# Reshaping a minibinder against the chaperone NapD

The starting design is a 66-residue minibinder that lays its first helix across the β-strands of NapD, a chaperone from Gammaproteobacteria. All structures and outcomes here are computed, not measured.

Target: MTQKYHRTPEYHVASLVASPILAQLDEVKAVITAVEGAEIHAVSDEGKIVFTVEGTGFKDLDKKIDIIRVHKSILNVSPVYHQVLDESGDDNAEEQYSEVAIKKNKE

Starting design: GPRVRFVDRRGRERVVTVSHFPGVSERRAEIYLAILAALLEAGMRSPDSPEEARDSILRLAAAAAQ

Predicted starting complex, target first:
Amino acid sequence: MTQKYHRTPEYHVASLVASPILAQLDEVKAVITAVEGAEIHAVSDEGKIVFTVEGTGFKDLDKKIDIIRVHKSILNVSPVYHQVLDESGDDNAEEQYSEVAIKKNKE
Amino acid sequence: GPRVRFVDRRGRERVVTVSHFPGVSERRAEIYLAILAALLEAGMRSPDSPEEARDSILRLAAAAAQ
């Protein structure tokens, strides 16, 4: 197939932390990786899963995140970071930064 | 530009930006920043410097490529 003209003007990446039911950690990992554009990057000692989701817009990302969030083996999904990148030649990609809540780790 | 703020182990506020990833595309560097933010939220140890934060992310990326 040749390249299509209709390219999305936006590229979205979100990073998230999922808290699974620990006994079902492997099943939850499979659920996350089955979502198109999702990738697991780390699992904490407490079983929290760090993952990203890529998509073409807020609605696309929300659908993908919702598939994960509503799974009964997942207790919580917390979005952490959301970036919009414009790849269609407009240099205004910086306009839609979300504030990132970086919580201080207890030590 | 895109950035991640964190508090290092000595209590100083630090910032990681795409410029900490030389030779990496802006798109990939932004993905790395998103991962860093989530690692910090998940309670993983605070880095001692922006360079240590970068190295941790690059190590994760190298492991995924294996």
């Amino acid at each position: 197939m040749t390249q299509k003209y209709h390219r999305t003007p936006e590229y979205h990446v979100a990073s998230l932390v999922a808290s699974p039911i620990l006994a079902q950690l492997d099943e939850v990992k499979a659920v996350i990786t089955a979502v198109e554009g999702a990738e697991i990057h780390a699992v904490s000692d407490e079983g929290k899963i760090v993952f990203t989701v890529e998509g073409t817009g807020f609605k696309d990302l929300d659908k993908k995140i919702d598939i994960i969030r509503v799974h009964k083996s997942i207790l919580n999904v917390s979005p952490v970071y959301h970036q919009v990148l414009d790849e269609s030649g407009d240099d205004n990609a910086e306009e839609q930064y979300s504030e990132v809540a970086i919580k201080k780790n207890k030590e | 530009g895109p950035r991640v703020r964190f508090v290092d182990r000595r209590g100083r506020e630090r910032v990681v930006t795409v410029s900490h990833f030389p030779g990496v595309s802006e798109r990939r560097a932004e993905i790395y920043l998103a991962i860093l933010a989530a690692l910090l939220e998940a309670g993983m140890r605070s880095p001692d410097s922006p360079e240590e934060a970068r190295d941790s992310i690059l190590r994760l990326a190298a492991a995924a490529a294996q």

Along this helix, binder Ala34, Ala37, Ala38 and Ala42 face target Ser15, Val17, Val80 and Tyr81, while binder Ile35 and Leu39 meet target His41 and Val50. Binder Arg27 hydrogen-bonds to target Tyr11, and binder Glu30 rests against target Gln83. The binder's N-terminal region reaches the target's C-terminal stretch.

## Glu41Pro

With Glu41Pro, the design ranks far worse than the start. Binder Glu41, in the first helix, lies against target Val17 and Val80, but the proline variant cannot be placed reliably. Proline lacks the amide hydrogen that helices use, so it probably distorts this segment.

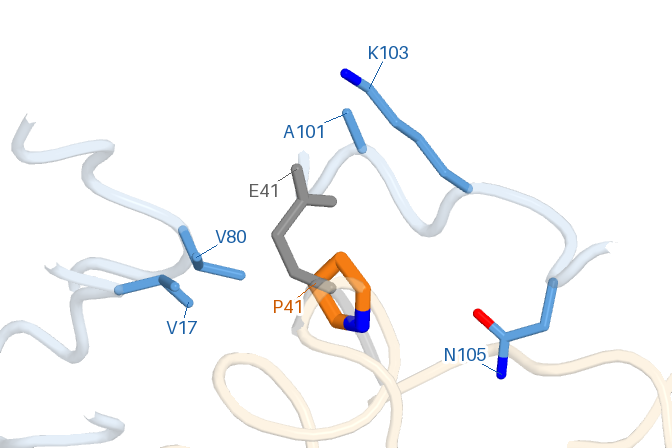
Glu41Pro overlaid on the earlier pose, with the old side chain gray, the new one orange and target residues, including Val17 and Val80, blue. Only one of the repeated predictions is pictured each time, with dashes for its possible hydrogen bonds; the text counts only contacts that most of the models share.

## Glu41Ala/Ala64Gln

Glu41Ala/Ala64Gln ranks better than the start, and both changes are carried forward. Binder Ala41 keeps contact with target Val80 but gives up Val17. In the second helix, where Ala64 has no steady partner, Gln64 hydrogen-bonds to target His41 and the backbone of target Ile40. These bonds may outweigh the loss of the one between binder Arg27 and target Tyr11, though neither change is tested alone.

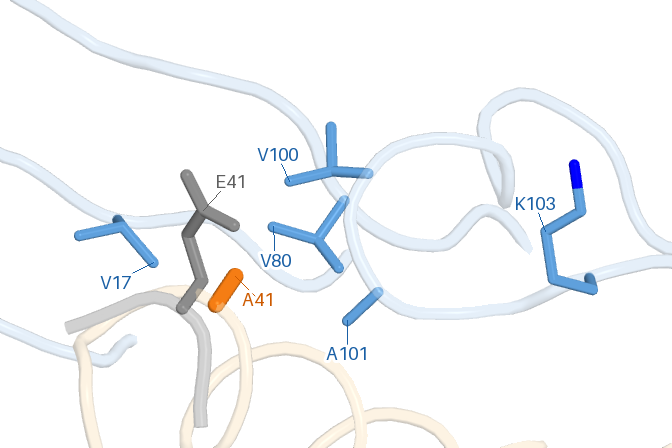
Glu41Ala beside target Val17 and Val80.

## Arg27Leu/Ile35Asn

Predicted affinity is far lower for Arg27Leu/Ile35Asn than for the best design so far. Beforehand, binder Arg27 touches target Tyr11 and Leu85, and binder Ile35 touches target His41; afterward, no dependable arrangement emerges. Shortening the arginine or replacing the isoleucine with a polar, poor helix former could each be responsible.

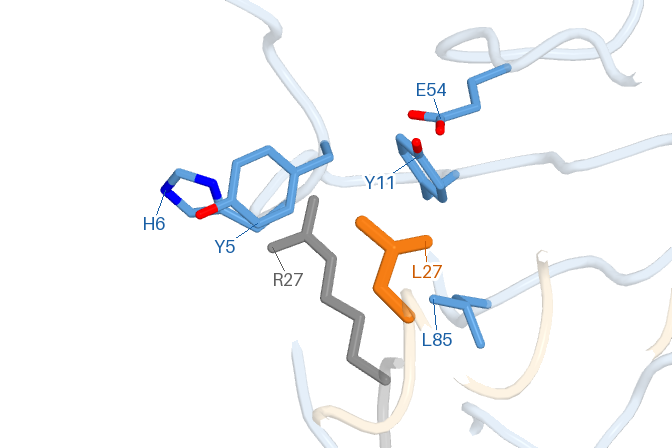
Arg27Leu near target Tyr11, Glu54 and Leu85.

## Glu30Leu/Ala42Tyr

The pair Glu30Leu/Ala42Tyr ranks far lower, and the binder's placement becomes uncertain. Leucine cannot make the hydrogen bond from binder Glu30 to target Gln83, and tyrosine adds a large ring where binder Ala42 meets target Val17. This design alone cannot separate the two effects.

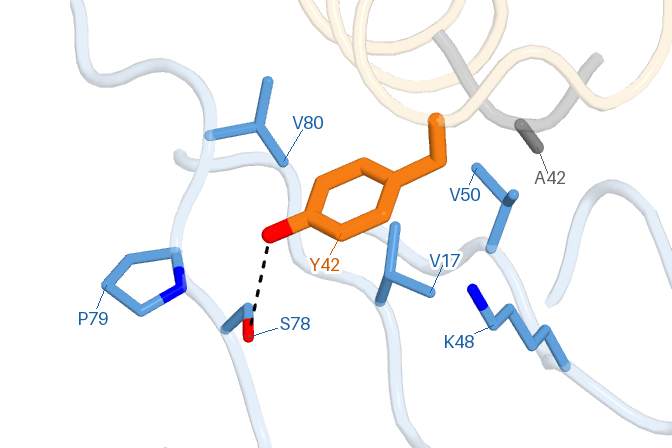
Ala42Tyr near target Val17, Lys48 and Val80.

## Pro2Tyr

Pro2Tyr ranks far worse than the best design so far. Binder Pro2, in a loop, only grazes target Tyr81, Gln83 and Glu95, and tyrosine finds no lasting partner. The binder shifts, gaining contacts with target Val50 and Ala42, but its Ala38 leaves target Ser15 and its Gln64 loses its hydrogen bonds. Proline's rigidity may help set the binder's orientation.

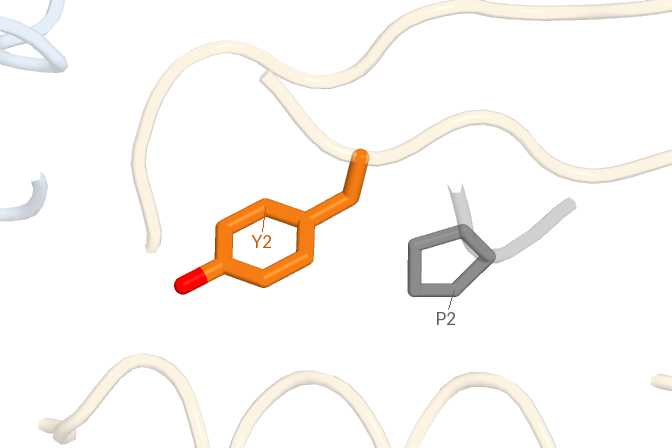
Pro2Tyr with the old binder overlaid on the new pose and no target residue close enough to draw.

## Ala37Trp

Ala37Trp gives a far lower predicted affinity. Binder Ala37 sits against target Tyr81, and with tryptophan there the complex has no trustworthy model. The indole probably needs more room than this helix face offers.

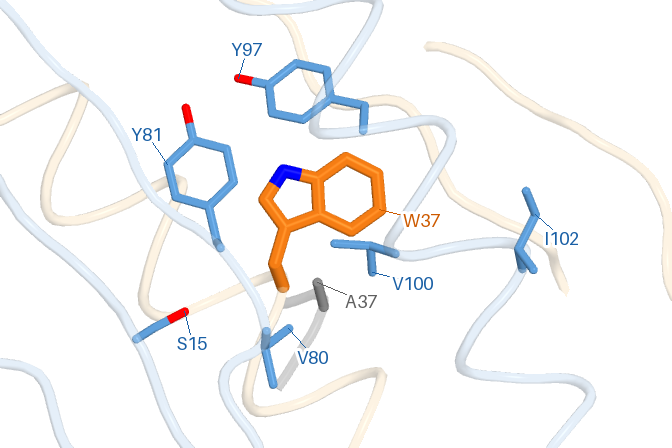
Ala37Trp among target Ser15, Val80 and Tyr81.

## Glu30Leu

On its own, Glu30Leu ranks far better and joins Glu41Ala/Ala64Gln in the best design so far. Binder Leu30 gives up the hydrogen bond to target Gln83 but stays against that residue and also reaches target Leu85, plausibly a better partner for a nonpolar side chain. The binder resettles: its Pro2 meets target Gln83, its Glu26 meets target Leu85, and its Arg3 backbone hydrogen-bonds to target Tyr81, while its Ala38 leaves target Ser15. The comparison also identifies Ala42Tyr as the harmful change in Glu30Leu/Ala42Tyr.

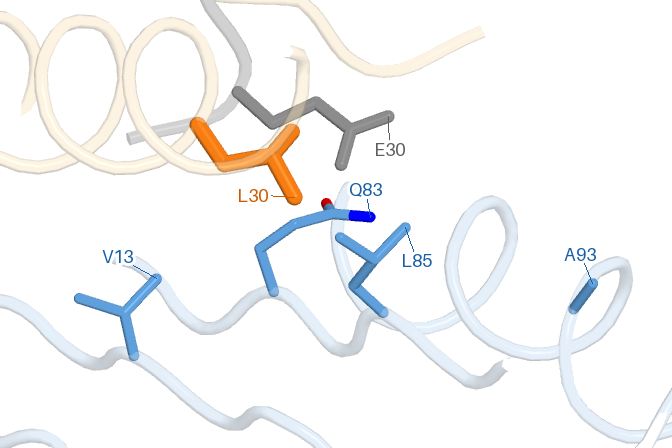
Glu30Leu beside target Val13, Gln83 and Leu85.

## Ile31Arg

Ile31Arg leaves the ranking about the same and is not kept. This first-helix position trades contact with target Tyr11 for a salt bridge to target Glu54, and binder Ala38 loses touch with target Val50. The gain and losses appear to cancel.

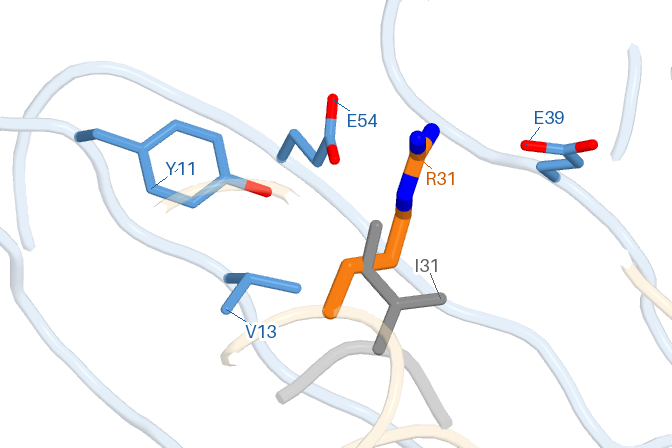
Ile31Arg near target Tyr11, Glu39 and Glu54.

## Phe6Trp/Met44Leu

Predicted affinity is essentially unchanged by Phe6Trp/Met44Leu, so neither change is retained. In the binder's first strand, Phe6 has no steady contact and tryptophan merely brushes target Ile102. In a binder loop, Met44 spans target Ala42, Val43 and Ser44, whereas leucine reaches only Ser44. Both sites seem fairly tolerant.

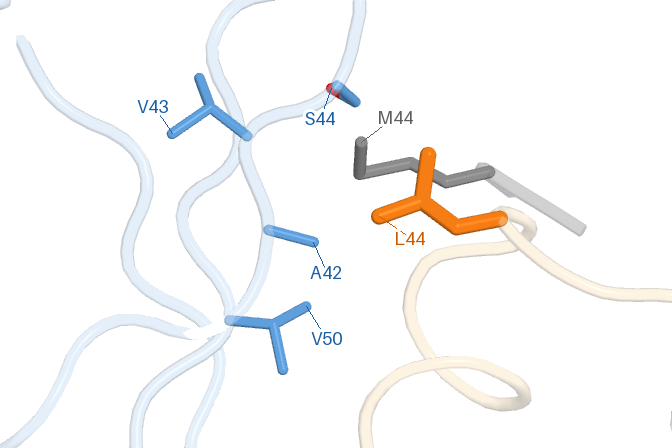
Met44Leu beside target Ala42, Val43 and Ser44.

## Pro2Tyr/Ala42Glu

The design with Pro2Tyr/Ala42Glu ranks far worse. Binder Glu42 stays against target Val17 and adds a salt bridge to target Lys48, but Tyr2 only skims target Gln83, where proline rests more firmly. The binder moves, its N-terminus forming backbone hydrogen bonds with target Gln96 and Ser98. Its Arg3 and Val4 release target Tyr81, and its Gln64 releases target Ile40. The new bonds apparently cannot repay those losses.

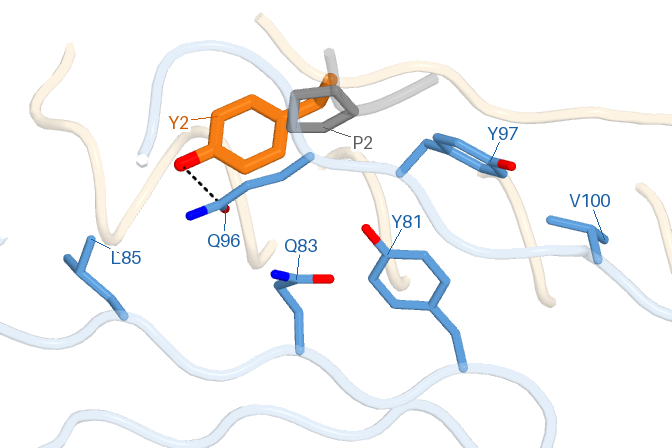
Pro2Tyr near target Gln83, Leu85 and Gln96.

## Leu33Gln/Leu40Arg

Leu33Gln/Leu40Arg, both in the first helix, ranks far lower than the best design so far. Binder Gln33 keeps leucine's contact with target Tyr81 and adds a hydrogen bond, while Arg40 loses a faint contact with target Glu107. As the binder shifts, its Pro2 leaves target Gln83 and its Arg3 and Val4 leave Tyr81. Either leucine may help hold the binder's N-terminal segment in place.

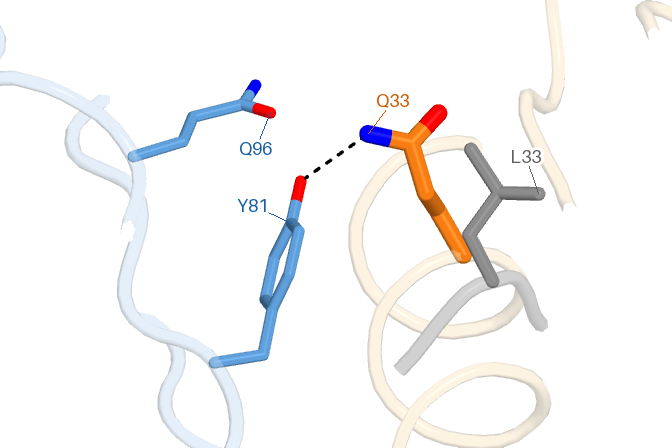
Leu33Gln with target Tyr81 and Gln96.

## Ala34Leu

With Ala34Leu, predicted affinity is far lower. Binder Leu34 retains alanine's backbone hydrogen bond to target Ser15 and contact with target Tyr81, and adds target Val13, Ala14 and Gln83. Yet the binder is displaced, separating its Glu26 from target Leu85 and its Leu33 from Tyr81. The added bulk probably acts as a wedge.

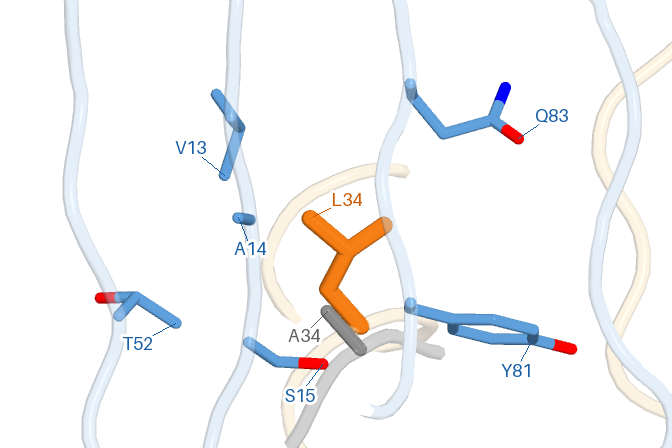
Ala34Leu among target Val13, Ala14, Ser15, Tyr81 and Gln83.

## Pro2Met/Gln64Tyr

Pro2Met/Gln64Tyr ranks far worse and yields no convincing complex. It replaces both the binder's rigid proline beside target Gln83 and its glutamine bonded to target Ile40 and His41. Tyrosine is unlikely to reproduce the amide's bonding geometry, but either change could account for the drop.

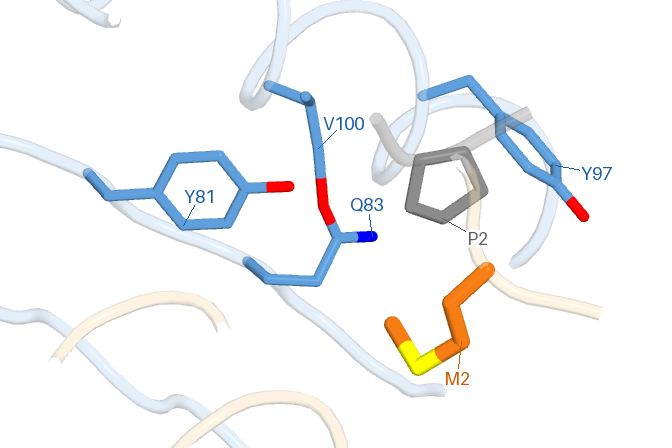
Pro2Met overlaid on the earlier pose, near target Tyr81 and Gln83.

## Pro2Ile/Ala34Asn

A far lower ranking follows Pro2Ile/Ala34Asn. Binder Pro2 had met target Gln83, and binder Ala34 target Ser15 and Tyr81, but the variant's position is too uncertain to assign contacts. Asparagine may crowd position 34 as leucine seems to, and losing the proline may also contribute.

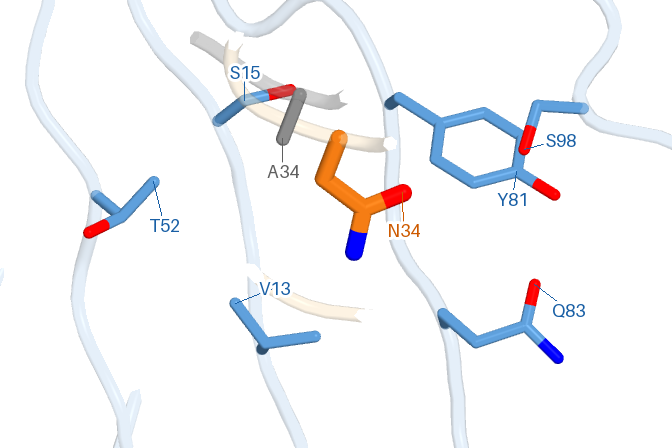
Ala34Asn near target Val13, Ser15 and Tyr81.

## Arg3Thr/Leu30Tyr

Arg3Thr/Leu30Tyr ranks worse than the best design so far. Binder Thr3, in the first strand, preserves the backbone hydrogen bond to target Tyr81. Binder Tyr30 keeps target Gln83 and Leu85 and adds Val84. These contacts do not explain the decline.

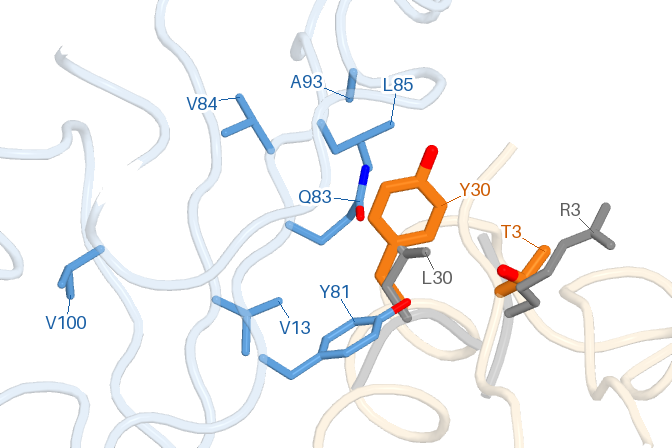
Leu30Tyr and Arg3Thr with target Tyr81, Gln83, Val84 and Leu85.

## Leu33Met/Ala42Tyr

For Leu33Met/Ala42Tyr, predicted affinity is far lower. Binder Met33 hardly reaches target Tyr81, leucine's partner, while Tyr42 extends from target Val17 to Val80. The binder repositions, bringing its Leu30 to target Tyr11 and Val13 but parting its Ala38, Ala41 and Met44 from target Val50, Val80 and Ala42, respectively. The ring may lever this end of the helix away, consistent with the earlier Ala42Tyr result.

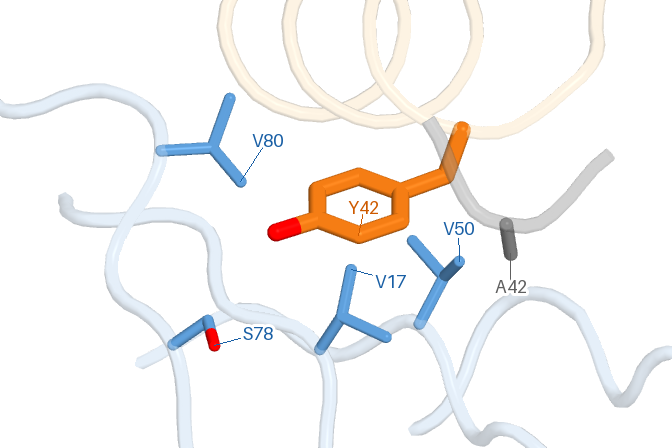
Ala42Tyr beside target Val17, Val50 and Val80.

## The final design and what NapD favors

The best design overall carries Glu30Leu/Glu41Ala/Ala64Gln. It ranks far better than the start, and its interface is predicted with confidence.

Final design: GPRVRFVDRRGRERVVTVSHFPGVSERRALIYLAILAALLAAGMRSPDSPEEARDSILRLAAAQAQ

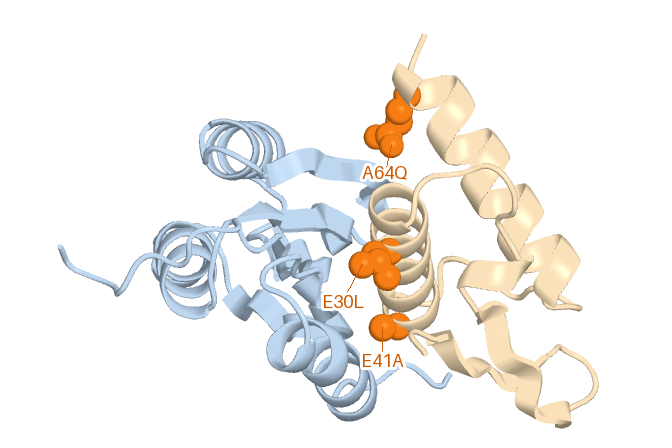
The final complex, with the target pale blue, the binder pale orange and side chains that differ from the start as orange spheres.

The predictions favor a helix lying close against the target's strands, with small side chains at binder positions 34, 37 and 42, facing target Ser15, Tyr81 and Val17. Every design that enlarges one of these alanines ranks far worse, even when it gains contacts. Around them, the favored design is largely nonpolar: binder Leu30, the clearest single gain, meets target Gln83 and Leu85, binder Leu33 meets target Tyr81, and binder Ile35, Ala38, Leu39 and Ala41 cover target His41, Val50 and Val80.

Hydrogen bonds flank this helix, from binder Gln64 to target Ile40 and His41, and from the binder's Arg3 backbone to target Tyr81. The predictions favor preserving these, along with binder Pro2, and avoiding proline at binder position 41. Polar replacements at binder positions 33, 35 and 40 also look unfavorable, although they are tested only in paired changes. An added salt bridge or hydrogen bond is no guarantee of higher predicted affinity when existing contacts are lost.